# A nanobody against the acidic and hydrophobic face of a PqqD family protein

This site puts a strongly acidic helix right beside a hydrophobic patch. A binder has to cover the nonpolar surface while offering partners to carboxylates that are costly to strip of water. The target is a PqqD family protein from an Elusimicrobiota bacterium, possibly just one domain of it, and the binder is a 116-residue nanobody.

Target sequence: MIYNQGMGYKPKKGLAHREIDGSVYIVDAAGSRLHRLNGTGSFIWKNLASGKTPGSIAAALRKEFEVSGEEASADTEDFIRELEKAGLVEEK

Starting nanobody: EVQLVESGGGLVQAGGSLRLFCAASGFLFGLYSIAWLRQAPGKRREWVALIDIFGNTEYADSVKDRFTISRDNAKNTVSLQMNSLKPEDTAIYFCARPSASGRFLWGQGTQVTVSS

Structure prediction before any mutation:
């Protein structure tokens, strides 16, 4: 059996998103909600949008922020689950 | 070193105000919702306020319009501004990091005492 480890997530289709001064702003498909991500969340979002896997994103976070690799991985997973719950990302 | 540390508690007269702070370290703070809870003597911990990853806030009915939660992601802190304090607000206040993976994190708490 073949596993797709680290295949990851992408921004959900129908969302408009744009970075302004380091923060990503996201408008859902109906344009009825605006979401703003903080700097760390924006970093993850941009990397998801460019096709990076959760594993590679966590590795990049370790280099940019002073956290352990294990913690960066767990935090990234928790955050992606929150984005999925909010309807902003989907599995590839 | 993954931790939350509360501060700012103390003794205040009813009707007064107090500002609590929660400092986070060892994890990617900006990726999490942060909550304040409180525990009065002999009672269970109860939810007080939440600020989510987008900055949206929610409050328990008992504190709505008196308490304000806010976060400063650059400083890895959350604060709780408590106005119009009542004796029933007396409790140990905890900040918490909920986690979708079940990795809840709690601070050690800070005591707030409201005298009548």
């Amino acid at each position: 059996m073949i596993y797709n480890q680290g295949m990851g997530y992408k921004p959900k289709k129908g969302l408009a998103h744009r970075e302004i001064d380091g923060s990503v702003y996201i408008v859902d498909a109906a344009g009825s909600r605006l979401h703003r991500l903080n700097g760390t969340g924006s970093f993850i979002w941009k990397n998801l949008a460019s096709g990076k896997t959760p594993g590679s994103i966590a590795a990049a976070l370790r280099k940019e922020f002073e956290v352990s690799g294990e913690e960066a991985s767990a935090d990234t997973e928790d955050f992606i689950r929150e984005l999925e719950k909010a309807g902003l990302v989907e599995e590839k | 070193e993954v931790q939350l540390v509360e501060s700012g508690g103390g003794l205040v007269q009813a009707g007064g105000s107090l500002r609590l702070f929660c400092a986070a370290s060892g994890f990617l703070f900006g990726l999490y919702s942060i909550a304040w809870l409180r525990q009065a003597p002999g009672k269970r911990r109860e939810w007080v306020a939440l600020i989510d990853i987008f900055g949206n806030t929610e409050y328990a009915d008992s504190v709505k319009d008196r308490f304000t939660i806010s976060r400063d992601n650059a400083k890895n802190t959350v604060s709780l501004q408590m106005n119009s304090l009542k004796p029933e607000d007396t409790a140990i206040y905890f900040c918490a990091r909920p986690s979708a993976s079940g990795r809840f994190l709690w601070g050690q708490g800070t005591q707030v005492t409201v005298s009548s």

Every structure here is computed, and effects on binding are judged by a model's score for the interface, with nothing measured. Numbering runs sequentially along each chain, without an antibody scheme.

Each design is built on the baseline, the best sequence so far, and compared with it. Changes are always in the nanobody, and are kept only when the design becomes the new baseline.

## The acidic helix and the patch beside it

The first design is Tyr32His/Ser99Thr. In CDR1, Tyr32 packs against and hydrogen bonds to the target's Asp75 and Asp78, while Ser99 in CDR3 hydrogen bonds to the same Asp78. The design is far inferior by the score, and the model cannot place it confidently. Histidine may fall short of the carboxylates that tyrosine reaches, or threonine's methyl may crowd its neighbours.

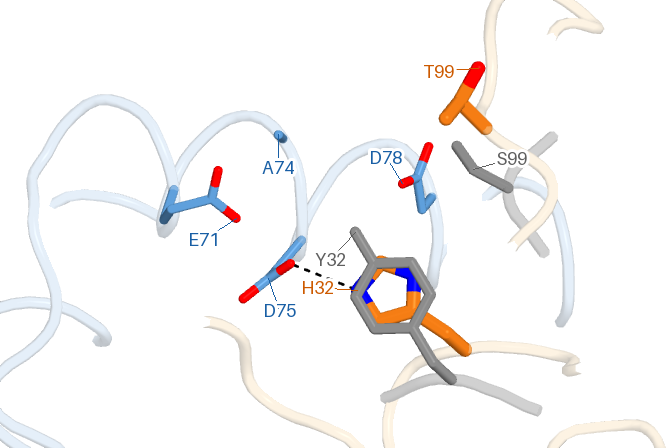
Tyr32His/Ser99Thr near target Glu71, Asp75 and Asp78, with old side chains gray, new ones orange and target residues blue. Throughout, dashed lines are the polar contacts of just the one model drawn; some don't hold up in repeat predictions, and the text doesn't count them.

Ser101Thr/Arg103Ile changes CDR3 alone. Ser101 hydrogen bonds to target Asp78 through both backbone and side chain. Arg103 forms salt bridges with target Glu71, Asp75 and Asp78 and rests on Ala74. This comes out far behind in the prediction, with no dependable pose. Isoleucine has no charge to offer the acidic cluster, which is the likelier problem, though threonine may contribute.

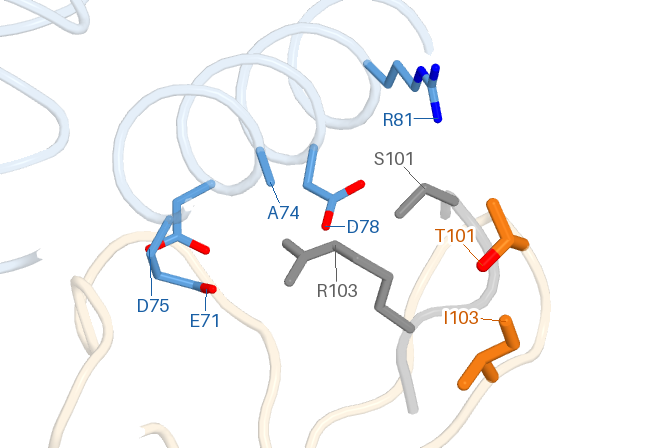
Ser101Thr/Arg103Ile laid onto the baseline's pose, near target Glu71, Asp75 and Asp78.

Leu28Ile/Arg103Glu pairs an isomer swap with a charge reversal at that salt-bridging arginine. Leu28 in CDR1 packs against target Leu61, Phe65, Val67, Ala72 and Asp75, and its backbone hydrogen bonds to Asp75. By the score, the result is greatly inferior. No trustworthy complex emerges, plausibly because the glutamate is repelled by the target's carboxylates.

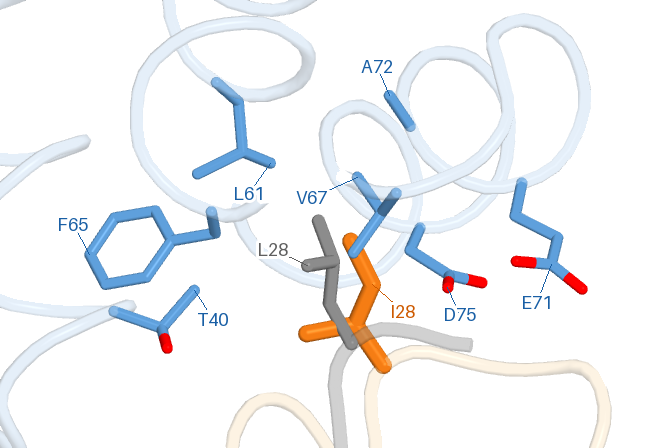
Leu28Ile among target Leu61, Phe65, Val67 and Asp75.

Gly26Pro/Leu28Tyr alters the same leucine in its hydrophobic pocket, plus a glycine that only grazes target Val67 and Glu71. It comes out a long way behind in the prediction, and its placement is uncertain. Proline restricts the backbone and tyrosine brings a large ring with a hydroxyl, so either could keep CDR1 from seating.

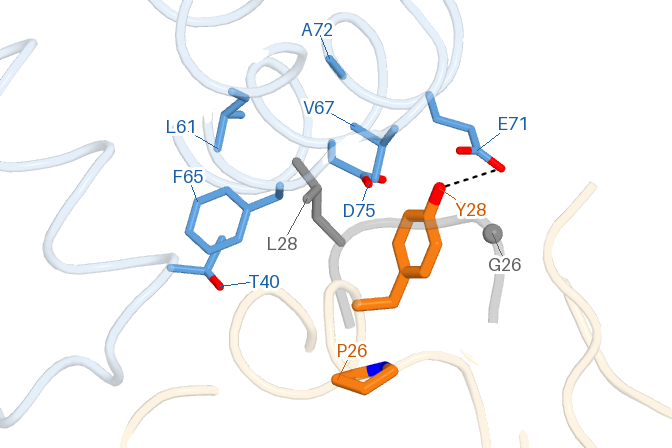
Gly26Pro/Leu28Tyr near target Leu61, Phe65, Val67 and Glu71.

## CDR2 and the edges of the site

Ile53Trp/Ala100Arg enlarges Ile53 of CDR2, which lies on target Phe79, and Ala100 of CDR3, which lies on target Arg81. The design is inferior by the score. Trp53 touches target Phe79 and Glu82, but Arg100 only brushes Asp78. The binder's Phe54 also loses target Leu83 and Ala86, and Ser101 loses its backbone hydrogen bond to target Asp78. The extra bulk seems to displace neighbours, and the new arginine may be unwelcome near the target's own Arg81.

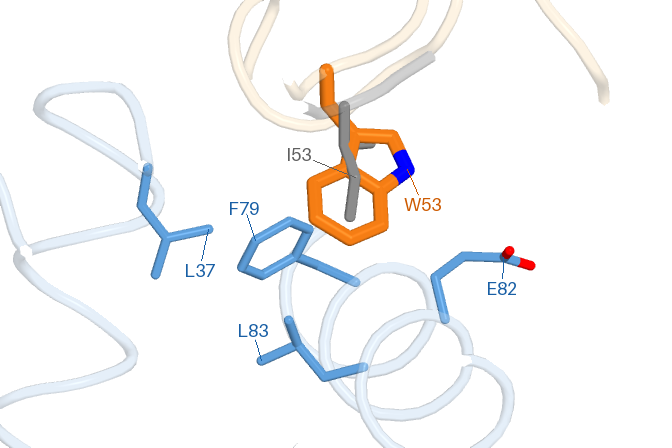
Ile53Trp beside target Leu37, Phe79, Glu82 and Leu83.

Gly26Ser/Tyr32Arg changes the glycine at the fringe of the site and the tyrosine bonded to target Asp75 and Asp78. The prediction puts it far behind, without a reliable binding mode. Arginine suits aspartates in principle, but it may not replace the packing of a flat ring. Serine could also disturb a loop shape that depends on glycine.

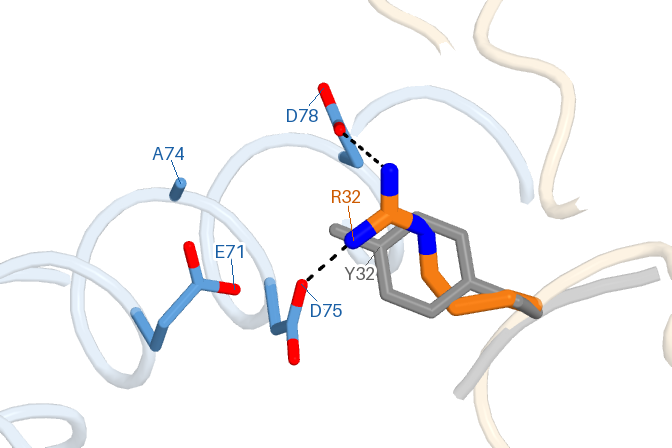
Tyr32Arg near target Glu71, Asp75 and Asp78.

Next is Gly30Ser/Asp52Asn. Gly30 makes a backbone hydrogen bond to target Asn38, and Asp52 in CDR2 has no persistent target contact. This design is superior by the score and becomes the baseline. Ser30 keeps the backbone bond and adds a hydrogen bond to target Thr40, while the binder's Val2 loses its contact with target Glu71. Asn52 still has no steady partner. The new bond is an appealing explanation, but removing a negative charge near an acidic target could help too.

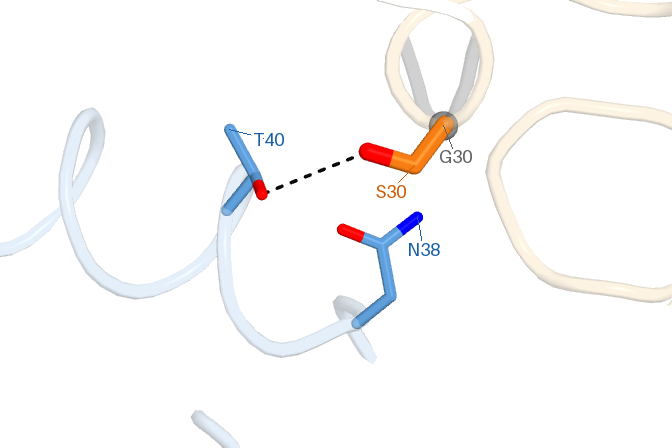
Gly30Ser beside target Asn38 and Thr40.

## CDR1 and its neighbours across the centre of the site

Leu31Phe/Tyr32Arg changes adjacent residues. Leu31 nestles among target Thr40, Ile44, Asp75 and Phe79, next to the aspartate-binding tyrosine. The pair comes out far behind in the prediction and yields no credible pose. Arg32 has now accompanied a large drop with different partners, which casts suspicion on it, although phenylalanine may also overfill the leucine's space.

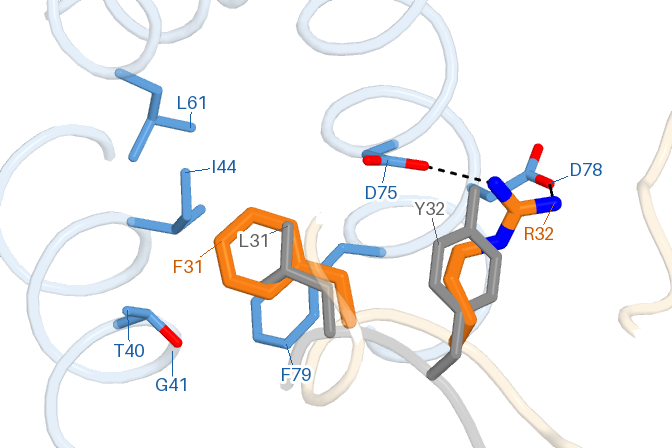
Leu31Phe/Tyr32Arg near target Thr40, Ile44, Asp75, Asp78 and Phe79.

In Phe27Tyr/Ser101Asp, the original phenylalanine leans on target Glu71 and the serine hydrogen bonds to target Asp78. The score rates it far inferior, and the complex is not confidently modelled. Putting a carboxylate against a carboxylate looks more damaging than adding a hydroxyl to the ring, but the two are not tested apart.

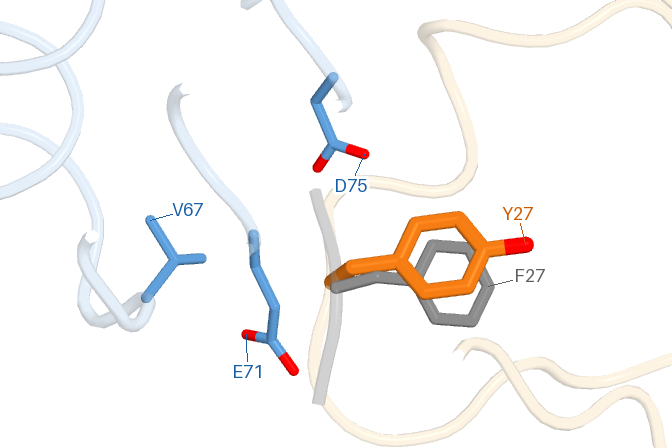
Phe27Tyr near target Val67, Glu71 and Asp75.

Leu28Phe/Arg103Asn replaces the leucine against target Leu61, Phe65 and Val67, along with the arginine that bridges the acidic helix. It finishes far behind in the prediction, with no convincing pose. Asparagine can donate hydrogen bonds but lacks arginine's reach and charge, and phenylalanine may be the wrong shape for the pocket.

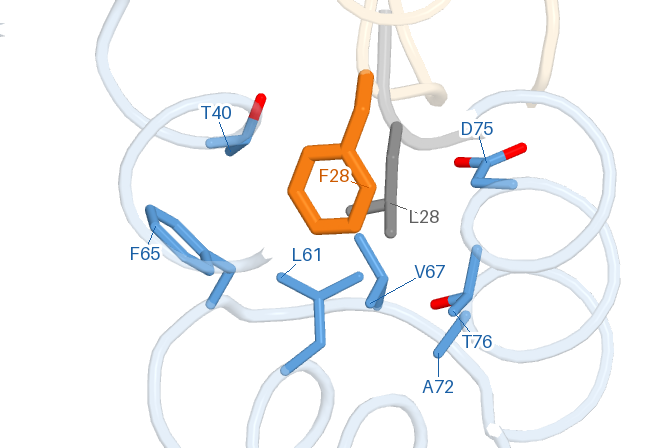
Leu28Phe among target Leu61, Phe65, Val67 and Ala72.

Phe27Trp/Ile53Leu keeps both residues hydrophobic, at their contacts with target Glu71 and Phe79 respectively. The design is inferior by a wide margin on the score, and the model finds no secure placement. The contacts do not explain so large a drop. Tryptophan's size or the shifted branch point of leucine might upset the loops.

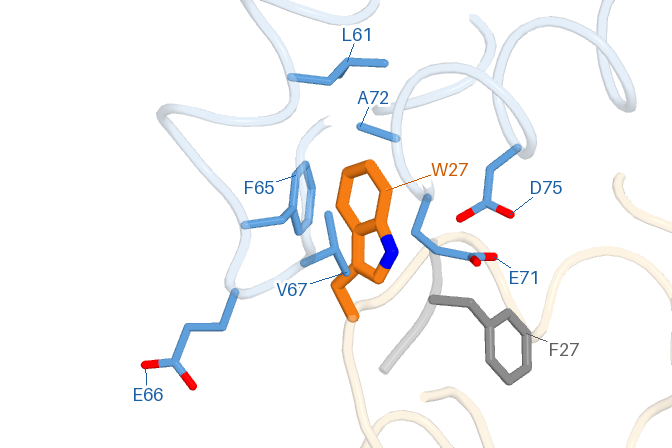
Phe27Trp laid onto the baseline's pose, near target Phe65, Val67 and Glu71.

Leu28Ile/Pro98Leu revisits the leucine in the pocket formed by target Leu61, Phe65 and Val67, and replaces a CDR3 proline with no lasting target contact. It comes out ahead in the prediction and is the new baseline. Ile28 keeps those pocket contacts and the backbone bond to target Asp75, though it loses Ala72. Leu98 makes no steady contact, but the binder's Ala100 now also touches target Glu82, so removing proline may let CDR3 settle differently.

Neither change can claim the gain alone. Still, isoleucine is evidently tolerated here, which points to the charge reversal as the trouble in Leu28Ile/Arg103Glu.

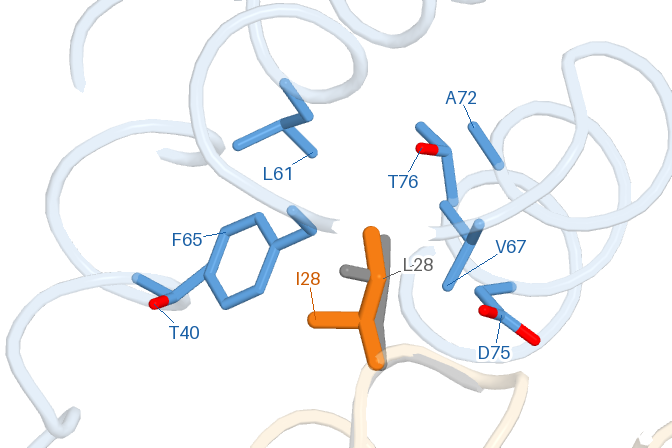
Leu28Ile beside target Leu61, Phe65, Val67 and Asp75.

Ser30Ala/Tyr32Asp changes the serine bonded to target Asn38 and Thr40, and the tyrosine that in this baseline bonds to target Asp75 and packs on Asp75 and Asp78. By the score it is much inferior, and no reliable pose is found. Alanine lacks the serine's hydroxyl, and aspartate would face like charges, probably the greater cost.

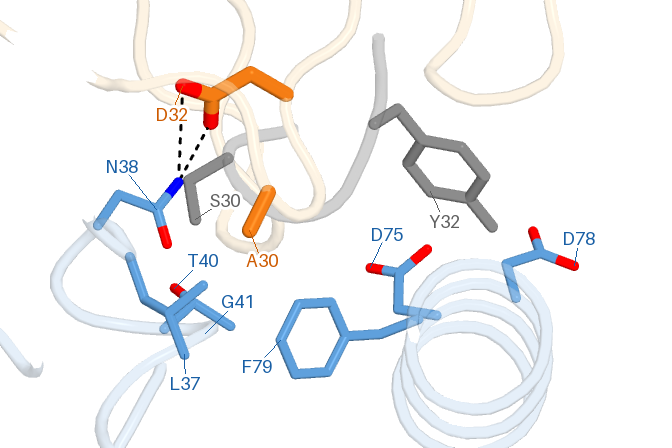
Ser30Ala/Tyr32Asp near target Asn38, Thr40, Asp75 and Asp78.

Ile28Phe/Ser99Glu alters the isoleucine in the hydrophobic pocket and the serine bonded to target Asp78. The prediction leaves it far behind, with the nanobody's position unresolved. Glutamate is likely to repel that aspartate, and a ring at 28 may again fit poorly.

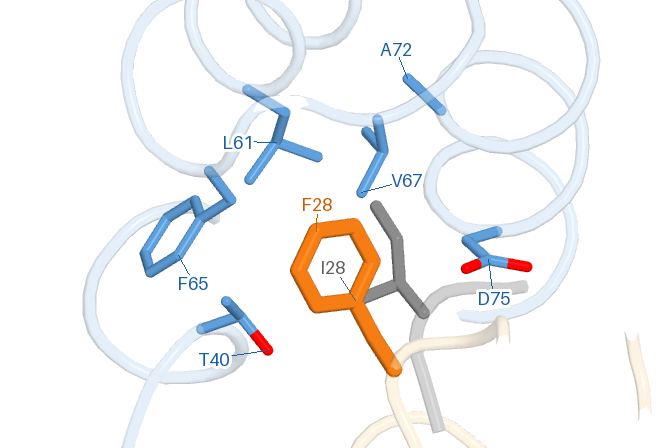
Ile28Phe among target Leu61, Phe65, Val67 and Ala72.

Ile28Leu/Ser30Gly restores the starting residues at the pocket and beside target Asn38 and Thr40, while retaining Asn52 and Leu98. It is inferior by the score. Leu28 regains target Ala72, but Gly30 keeps only the backbone bond to target Asn38, and the binder's Ala100 loses a backbone hydrogen bond to target Asp78. So Ile28, Ser30 or both contribute to the baseline, and the bond to target Thr40 is a reasonable candidate.

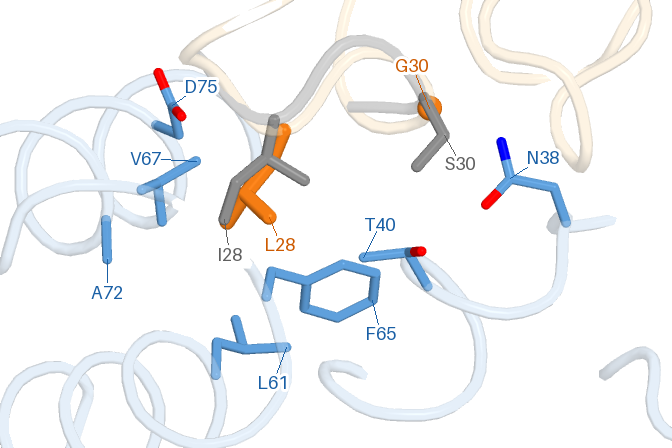
Ile28Leu/Ser30Gly near target Asn38, Thr40, Leu61 and Phe65.

Ile28His/Leu31Phe changes both aliphatic residues of CDR1, the first against target Leu61, Phe65 and Val67, the second against target Thr40, Ile44 and Phe79. This comes out far behind in the prediction, and the model settles on no clear pose. Rigid rings may fit these spaces badly, and histidine also brings polar atoms into a greasy pocket.

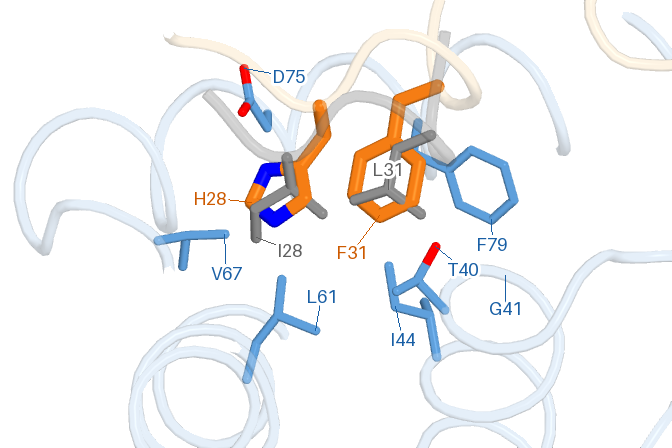
Ile28His/Leu31Phe among target Ile44, Leu61, Val67 and Phe79.

## CDR3 and its neighbours along the helix

Ile53Val/Ala100Leu shrinks the residue on target Phe79 and enlarges the alanine, which packs on target Arg81 and Glu82 and bonds to Asp78 through its backbone. The design is about level by the score, so the baseline stays. Val53 touches target Phe79 and Glu82. Leu100 lies along target Arg81, Glu82 and Lys85, without the backbone bond. The changes may each be neutral, or they may cancel.

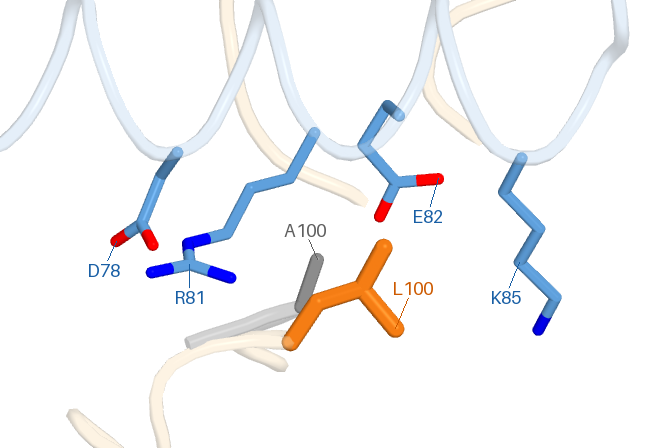
Ala100Leu near target Asp78, Arg81, Glu82 and Lys85.

Leu31Asp/Arg103Ile changes the leucine against target Ile44 and Phe79, and the salt-bridging arginine, which here also hydrogen bonds to the backbone of target Ala74. It is far inferior by the score, with no believable pose. Both changes look mismatched, since a charge enters a largely nonpolar space and a nonpolar group faces the acidic cluster.

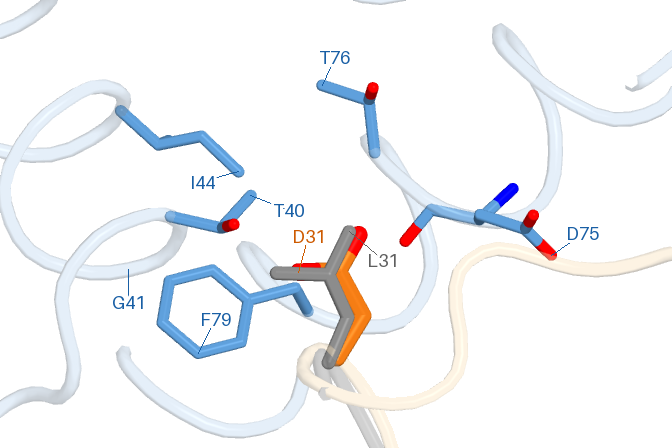
Leu31Asp laid onto the baseline's pose, near target Thr40, Ile44, Asp75 and Phe79.

Ala100Leu/Phe104Asn again enlarges the alanine on target Arg81 and Glu82, now together with a change at a CDR3 phenylalanine that has no regular target contact. It comes out ahead in the prediction and becomes the baseline. Leu100 again reaches target Arg81, Glu82 and Lys85, presumably packing on the carbon stretches of their side chains, while the backbone bond to Asp78 goes. The binder's Ile28 gains target Ala72.

Asn104 has no steady contact, so any effect it has is probably indirect. Since Leu100 brought no net gain alongside Val53, it cannot take the credit by itself.

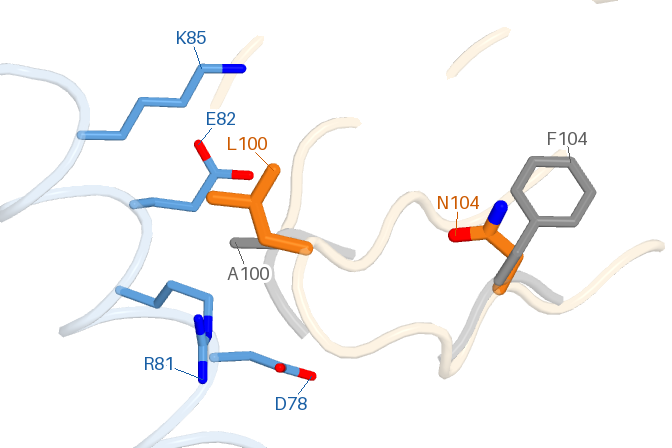
Ala100Leu/Phe104Asn with target Asp78, Arg81, Glu82 and Lys85.

## The whole interface

That last design is the best overall, carrying Leu28Ile/Gly30Ser/Asp52Asn/Pro98Leu/Ala100Leu/Phe104Asn. It is far superior to the start by the score, and its interface is confidently predicted.

Final nanobody: EVQLVESGGGLVQAGGSLRLFCAASGFIFSLYSIAWLRQAPGKRREWVALINIFGNTEYADSVKDRFTISRDNAKNTVSLQMNSLKPEDTAIYFCARLSLSGRNLWGQGTQVTVSS

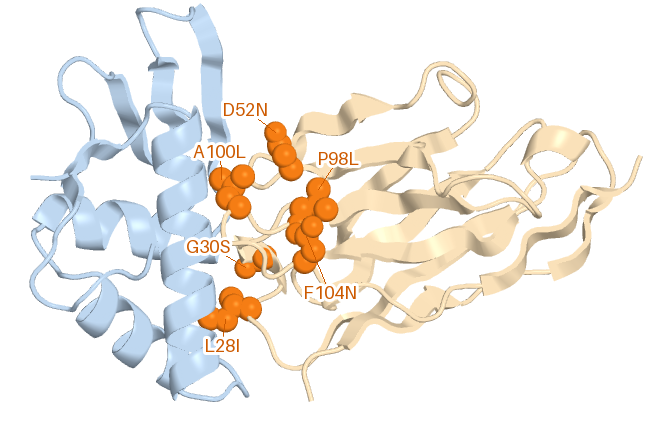
The final complex, with the target pale blue, the nanobody pale orange and side chains that differ from the start as orange spheres.

Changes were always made in pairs, so preferences at single positions are inferences. On the acidic helix, the predictions favor keeping the binder's Arg103 against target Glu71, Asp75 and Asp78, with Arg97 also pairing with Glu71. Tyr32 supplies a ring and a hydroxyl for the target's aspartates, and Ser99 and Ser101 are small donors to target Asp78. Every design that altered 32, 99, 101 or 103 fell far behind.

On the nonpolar surface, the predictions favor branched aliphatic residues: isoleucine or leucine at 28, leucine at 31, and isoleucine or perhaps valine at 53. Phe27 stays against target Glu71. Phe54, never varied, covers target His35, Leu37, Leu83, Ala86 and Leu88. At the edges, the favored design has serine at 30 for target Thr40 and leucine at 100 along target Arg81, Glu82 and Lys85. Positions 52, 98 and 104 may help without touching the target.

The predictions argue against acidic side chains facing the target's carboxylates, rings at 28 or 31, and extra bulk at 27 or 53. They also give no support to adding arginine at 32 or 100 just because the target is acidic there.